The starting design was a 66-residue helical minibinder that lay with its first and third helices against the target, a bacterial response regulator receiver protein. All of the structures and binding effects described here come from computation, and none was measured.

Target sequence: MSGENGGQVNGGQDGGQNVRTERQPQGRTRVLILDDEPIVCKRLKPAFQKAGYDVETFTDSGAALARVEEAPFDIVITDLKMEGTDGLEFLKRVKARRPETGVIVITGFATLETARESFREGAFDFVAKPFKLKDILDTVARMQQGASKGTATGAGS

Starting binder sequence: MALYEALAPRYPAESAPYRRVIRRFFRALRRAEANDPDGSSRAYSEERRRIMLRFLDELIAIERAQ

A model of the two together, with the target as the first chain:
Amino acid sequence: MSGENGGQVNGGQDGGQNVRTERQPQGRTRVLILDDEPIVCKRLKPAFQKAGYDVETFTDSGAALARVEEAPFDIVITDLKMEGTDGLEFLKRVKARRPETGVIVITGFATLETARESFREGAFDFVAKPFKLKDILDTVARMQQGASKGTATGAGS
Amino acid sequence: MALYEALAPRYPAESAPYRRVIRRFFRALRRAEANDPDGSSRAYSEERRRIMLRFLDELIAIERAQ
């Protein structure tokens, strides 16, 4: 097992709960990514890690929800249309648990009604699939505007 | 921004009746960014959310009317 590519789709050092005192360089912003397509998680996690975020990924909405209930996340990125669960329900549960958590929706099915419902439930913004990594990173940077000067992304422009 | 990018193929900014709605939307966003004097993300986030909802309500109303 080479430990690179393929074998480990989880967020490297995240998982469990009992290592909540892990030393991150400076208390990095914590990001949870939920999408039942593993390729989406595999694309987003390294990009966000490179940009300086502490990232956990999930392809199962039940596991993601349980994780949200265990620990706070600053940012949640979620797909809306997932097998066996409603991404709007996940968004709703995340915001009910911690209103301060910023939620960004990714979807291949952007309709006016879907978008409206997401904002009614507290989403910050939408990103359509297929997406460019830069667009998602820029959206997250805008969401953090209160704590940073407009563009705190590591995406390099 | 990202919301508009997701919807733009269906609601081009130069098309009546959408032009006025889209211009109002971007003007409101620029004003909200300019009016964040404390850098408080909560106040900005709430105003941004209100602007997004109004924009979507207006687009939906246009689609339902014609």

The binder's third helix set M52, L53, L56, L59 and I60 against a target helix bearing L112, A115, R116, F119 and R120. Around that largely nonpolar contact, binder D57 paired with target R116, and binder R48 with target D125. On the first helix, binder L3 and A6 met the target strand running from D125 to A128.

Round 1 tried E63R. Binder E63, late in the third helix, rested on target L112 with its negative charge close to target E113. Predicted affinity was essentially unchanged, and the glutamate stayed. The arginine did form a salt bridge with E113, but it gave up L112. A charge pair at an exposed edge may earn little, since water already serves both partners well.

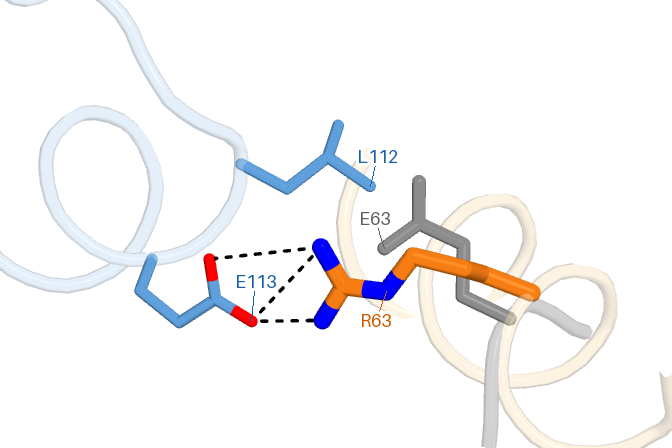
Binder E63R beside target L112 and E113, with the old side chain gray, the new one orange and the target's residues blue. Only one of the repeated predictions is pictured each time, with dashes for its possible hydrogen bonds; the text counts only contacts that most of the models share.

Round 2 combined R10L, S40G, R48K and M52V. Binder R10 hydrogen-bonded to the backbone of target A110, and S40, in a loop, grazed target G146. Binder R48 lay against target F124 and paired with D125, close to the like charge of R142, while M52 rested on target F119. The set raised predicted affinity and became the best design so far. L10 now touched target T111, G40 stayed peripheral, K48 bonded to the F124 backbone, and V52 kept the F119 contact. Binder L3 also gained a backbone-to-backbone hydrogen bond with target F126. A better-seated first helix may have helped, but no single substitution could be credited.

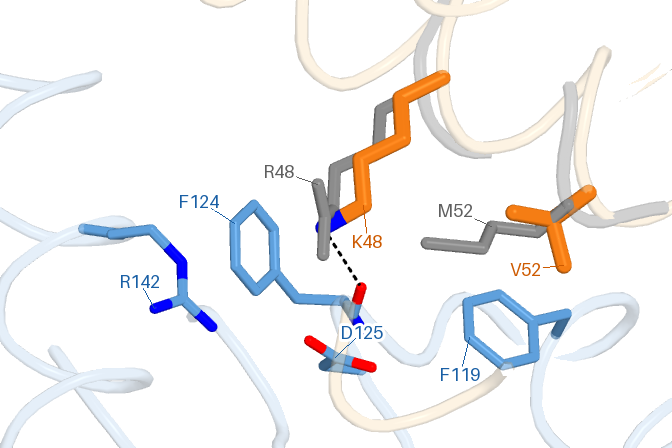
Binder R48K and M52V with target F119, F124, D125 and R142.

In round 3, L3A came with K48F. Binder L3 sat against the rings of target F119 and F126, and K48 had its bond to the target's F124 backbone. Predicted affinity was lower, and both were dropped. Alanine kept the backbone bonds but no longer reached F126, and F48 only brushed F124. Binder L7 and Y11 also came away from target L112. Either the lost nonpolar bulk or the lost hydrogen bond could have been responsible.

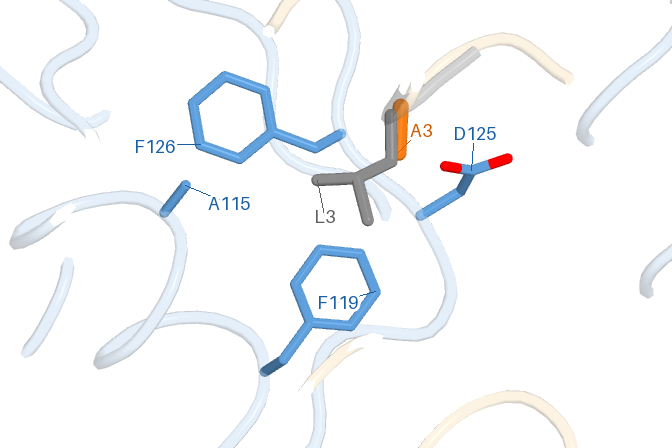
Binder L3A with target A115, F119, D125 and F126.

Round 4 made the single substitution A6W, where the binder's small first-helix alanine touched target F126 and A128. Predicted affinity rose, and the tryptophan was carried forward. It kept both contacts and extended to target A110 and T111, while binder M1 settled against target F119 and D125. Binder L7 and L10 lost contacts in exchange. The broad indole ring probably covered surface that a methyl group had left open.

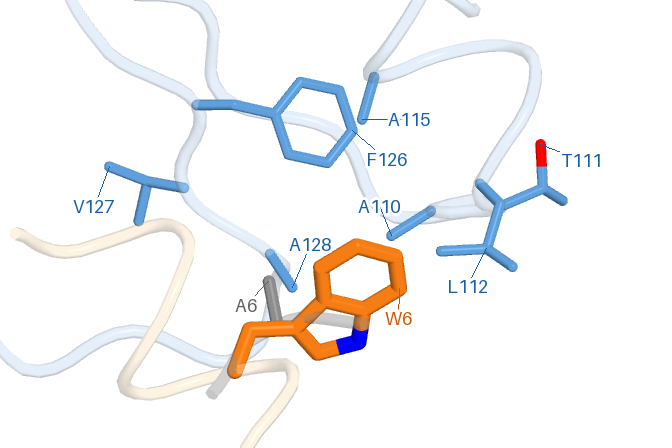
Binder A6W among target A110, T111, L112, A115, F126, V127 and A128.

Round 5 brought L3I, E33K, Y44F and E46Q. Of these binder positions only L3 engaged the target steadily, through F119, D125 and F126. The combination had lower predicted affinity and was set aside. Isoleucine kept the same partners, the other three positions still made no steady contact, and binder M1 slipped off target D125. The contacts did not clearly explain the decline.

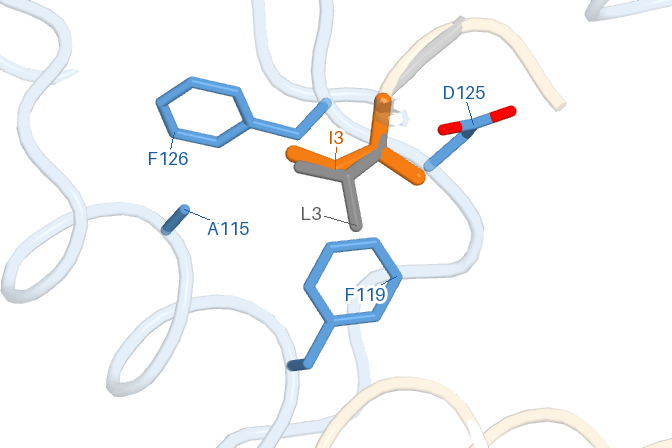
Binder L3I with target A115, F119, D125 and F126.

Round 6 tested L59I at a third-helix leucine that leaned on target L112. Predicted affinity fell, so leucine remained. Isoleucine still touched L112, leaving no lost contact to blame. It branches closer to the backbone and is less at home in a helix, which may have made for a poorer fit here.

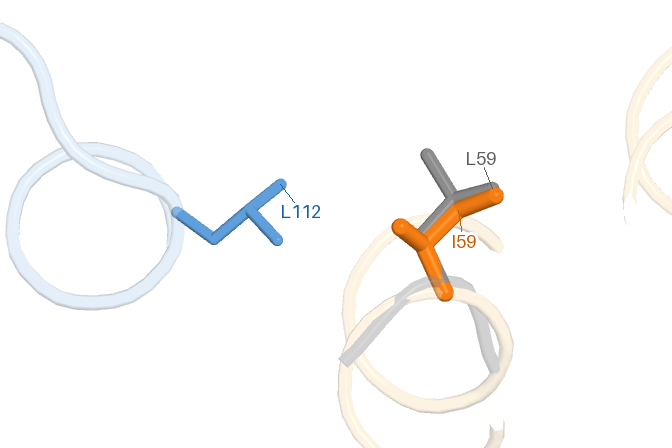
Binder L59I against target L112.

In round 7, D57E lengthened the binder acid that formed a salt bridge with target R116. There was no appreciable change in predicted affinity, and D57 was retained. Glutamate lay along R116 and paired with both R116 and R120. The cost of ordering a longer, more flexible side chain may have offset the extra pairing.

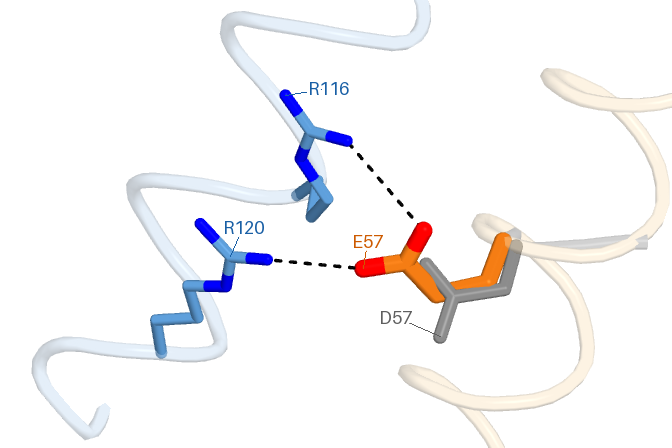
Binder D57E with target R116 and R120.

Round 8 grouped E5N, S41Y, I60V and R64H. Binder E5 was near the like charge of target D135, and S41 had no steady partner. Binder I60 touched target L112, E113 and R116, while R64 just reached E113. Predicted affinity came out lower, and none was kept. Y41 spread over target F124, M143, G146 and A147, and N5 removed a possible repulsion, but V60 lost E113 and H64 had no steady contact. Thinner packing at position 60 was one possible cause, although the round did not isolate it.

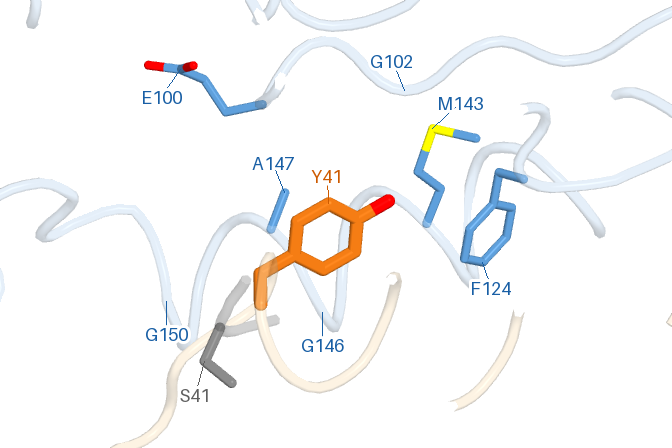
Binder S41Y near target F124, M143, G146 and A147, with the old binder laid onto the new pose.

Round 9 introduced E5D, Y11Q, R42W and R49Q. Binder Y11, in the loop after the first helix, rested on target L112, and R49 lay against target F119 and G122. Binder E5 was still near target D135, and R42 had no steady contact. Predicted affinity was much lower, and the set was discarded. D5, Q11 and W42 made no steady contacts, while Q49 traded packing for hydrogen bonds to the backbone of target F119 and R120. Binder L3 also lost both its packing and its backbone bond with target F126. Loosening several nonpolar contacts at once plausibly accounted for the drop.

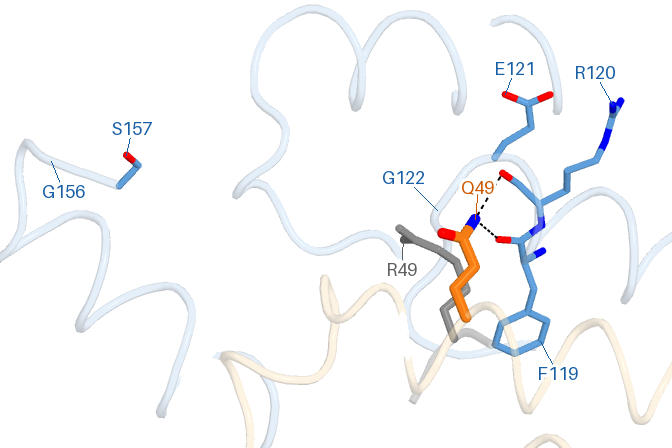
Binder R49Q with target F119, R120, E121 and G122.

Round 10 returned to E63R, now in the design carrying W6, where binder E63 only skimmed target L112. Predicted affinity went down, and E63 stayed. The arginine touched L112 and again paired with target E113, but at the other end of the interface binder L3 lost its backbone bond to target F126. A small shift of the whole binder may have cost more than the salt bridge returned.

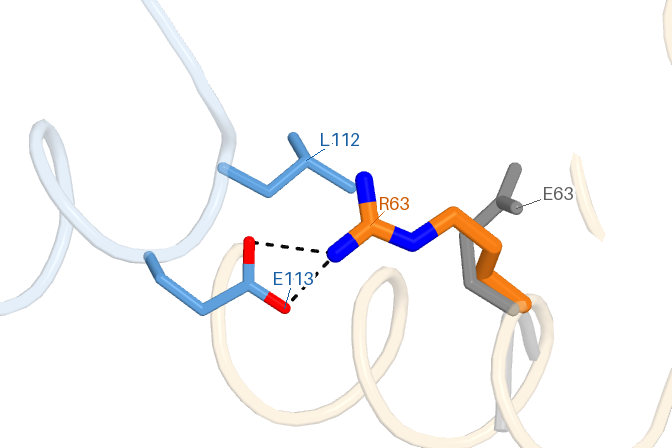
Binder E63R with target L112 and E113, the old binder laid onto the new pose.

Round 11 paired K48R with L53I. By then binder K48 made only glancing contact with target F124, while L53 touched target R116, F119 and R120. With higher predicted affinity, this became the best design so far. The restored arginine lay against F124 and hydrogen-bonded to its backbone, and I53 kept F119 and R120 while releasing R116. Arginine's flat guanidinium group suits an aromatic neighbour and may have contributed, but the two substitutions were not separated.

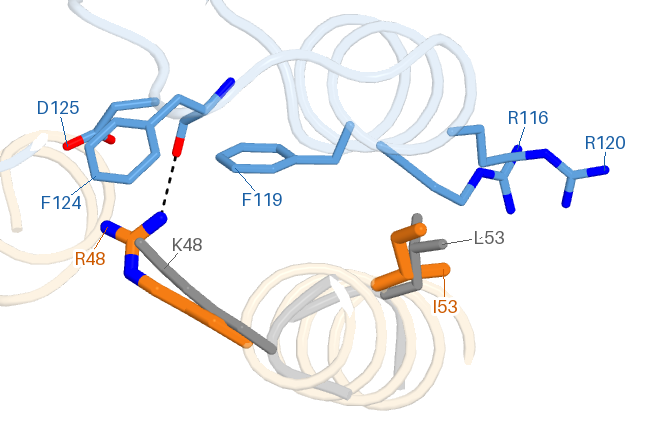
Binder L53I and K48R with target R116, F119, R120, F124 and D125.

Round 12 tried A2L with W6L. The backbone of binder A2 bonded to target D125, and W6 spanned target A110, T111, F126 and A128. Predicted affinity dropped sharply, and neither was adopted. L6 reached only F126 and A128, as alanine had, and L2 made just a light contact with target V127. Binder positions 2 and 3 lost their bonds to D125, and L3 lost its backbone bond to F126. The first helix appeared to have lost both its broad side chain and its hold on the strand.

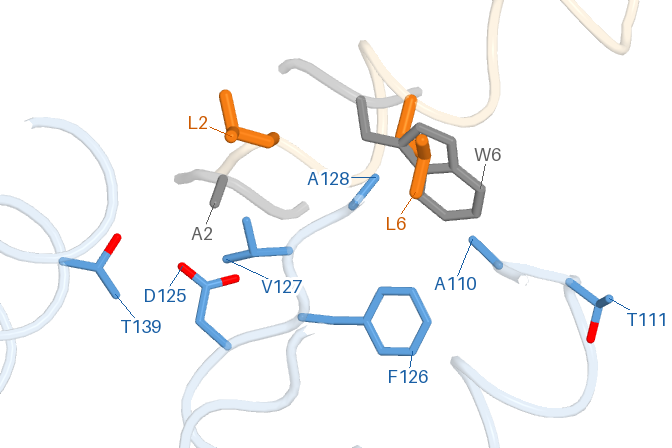
Binder W6L and A2L with target A110, T111, D125, F126, V127 and A128.

In round 13, A2L was combined with R24A. Binder A2 had its bond to target D125, while R24, on the second helix, had no steady target contact. The result was lower predicted affinity, and the pair was rejected. A24 stayed out of contact, and L2 moved against target D135. Binder M1 left target F119 and D125 for backbone bonds with A128 and P130, and neither L2 nor L3 bonded to D125. The larger side chain seemed to have rerouted the binder's N-terminus.

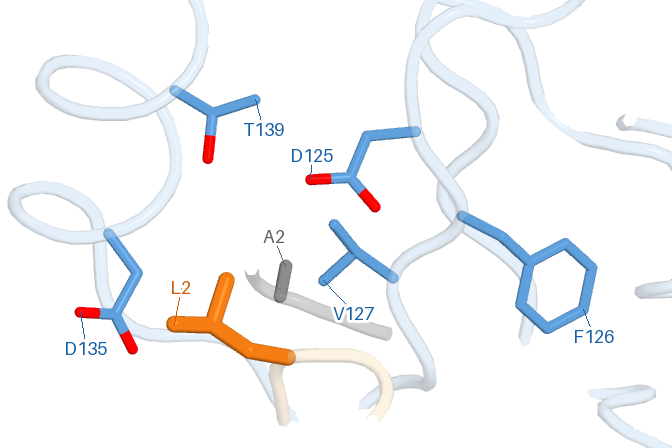
Binder A2L with target D125, F126, V127, D135 and T139.

Round 14 placed tyrosines at two binder positions, L3Y and S41Y. L3 sat against target F119 and F126 with its backbone bonded to the strand, and S41 had no steady partner. Predicted affinity was far lower, so both were abandoned. Y3 kept the leucine's partners and Y41 reached target M143, G146 and A147, but binder M1 lost target F119 and D125. Crowding at position 3 was conceivable, yet S41Y had also been in an earlier set that lost ground, and the contacts did not explain so large a fall.

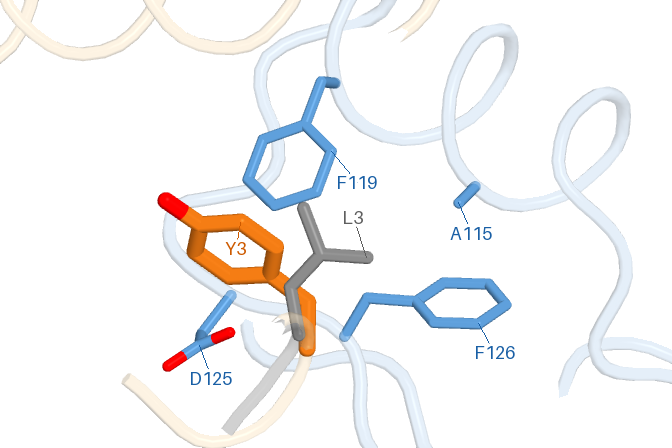
Binder L3Y with target A115, F119, D125 and F126.

Round 15 tested A2L alone, again replacing the binder alanine whose backbone bonded to target D125. Predicted affinity declined, and alanine was kept. The rearrangement of round 13 recurred, with L2 against target D135, M1 bonded to target A128 and P130, and the bonds from positions 2 and 3 to D125 gone. A2L was therefore enough to cause the loss without R24A, probably because the new arrangement did not make up for the hold on D125.

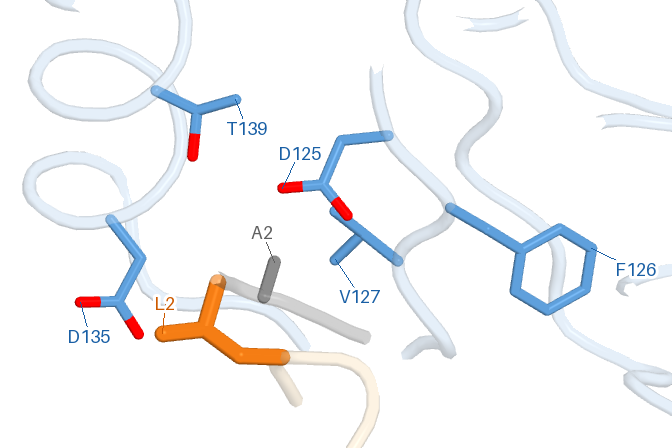
Binder A2L on its own, with target D125, F126, V127, D135 and T139.

Round 16 made S45K, at a serine early in the binder's third helix that had no steady target contact. Predicted affinity was higher, and the substitution was kept. The lysine lay against target F124 and hydrogen-bonded to the backbone of target M143. Binder L56 regained target F119, while M1 lost it. Lysine's long hydrocarbon stem and terminal amine likely suited a site offering an aromatic ring beside a backbone carbonyl, both beyond the reach of serine.

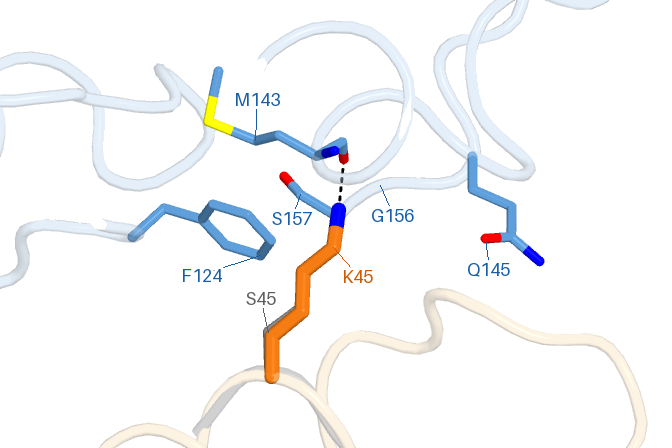
Binder S45K with target F124, M143 and Q145.

That design was the best overall, with much higher predicted affinity than the start and a confidently modelled interface. It carried A6W, R10L, S40G, S45K, M52V and L53I, with position 48 back at arginine.

Final binder sequence: MALYEWLAPLYPAESAPYRRVIRRFFRALRRAEANDPDGGSRAYKEERRRIVIRFLDELIAIERAQ

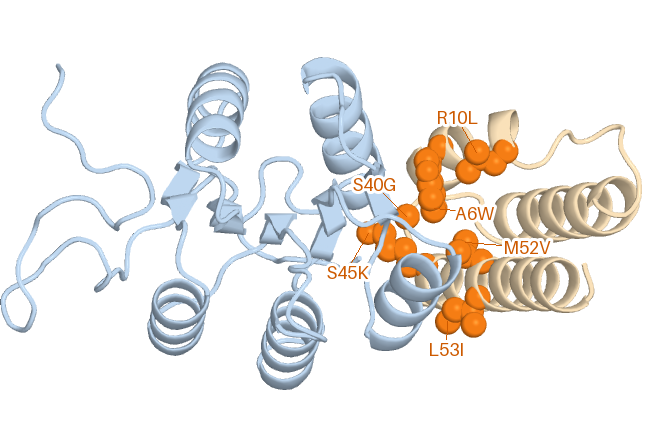
The final complex, with the target pale blue, the binder pale orange and the side chains that differ from the start as orange spheres.

For this target, the predictions favored nonpolar cover of its L112 to R120 helix, supplied by binder Y11, V52, I53, L56, L59 and I60, with leucine preferred to isoleucine at 59. At the neighbouring strand they favored a small residue at binder position 2, whose backbone could bond to target D125, and a large aromatic at 6 to span target A110, T111, F126 and A128. Leucine at 3 remained the safest choice against target F119 and F126, although its replacements were never tested alone. Long basic side chains at binder 45 and 48 suited target F124 and the nearby backbone, R49 lay along target F119 and G122, and aspartate at 57 was enough for target R116 and R120.

The predictions argued against leucine at binder position 2, against a smaller residue at 6, and against changes that disturbed the N-terminal backbone bonds. They gave no reward for extra salt bridges from 57 or 63, and both designs with tyrosine at 41 fared worse despite its new contacts. The gains that could be traced to one substitution came from replacing a small residue with one large enough to reach target surface beside the existing interface.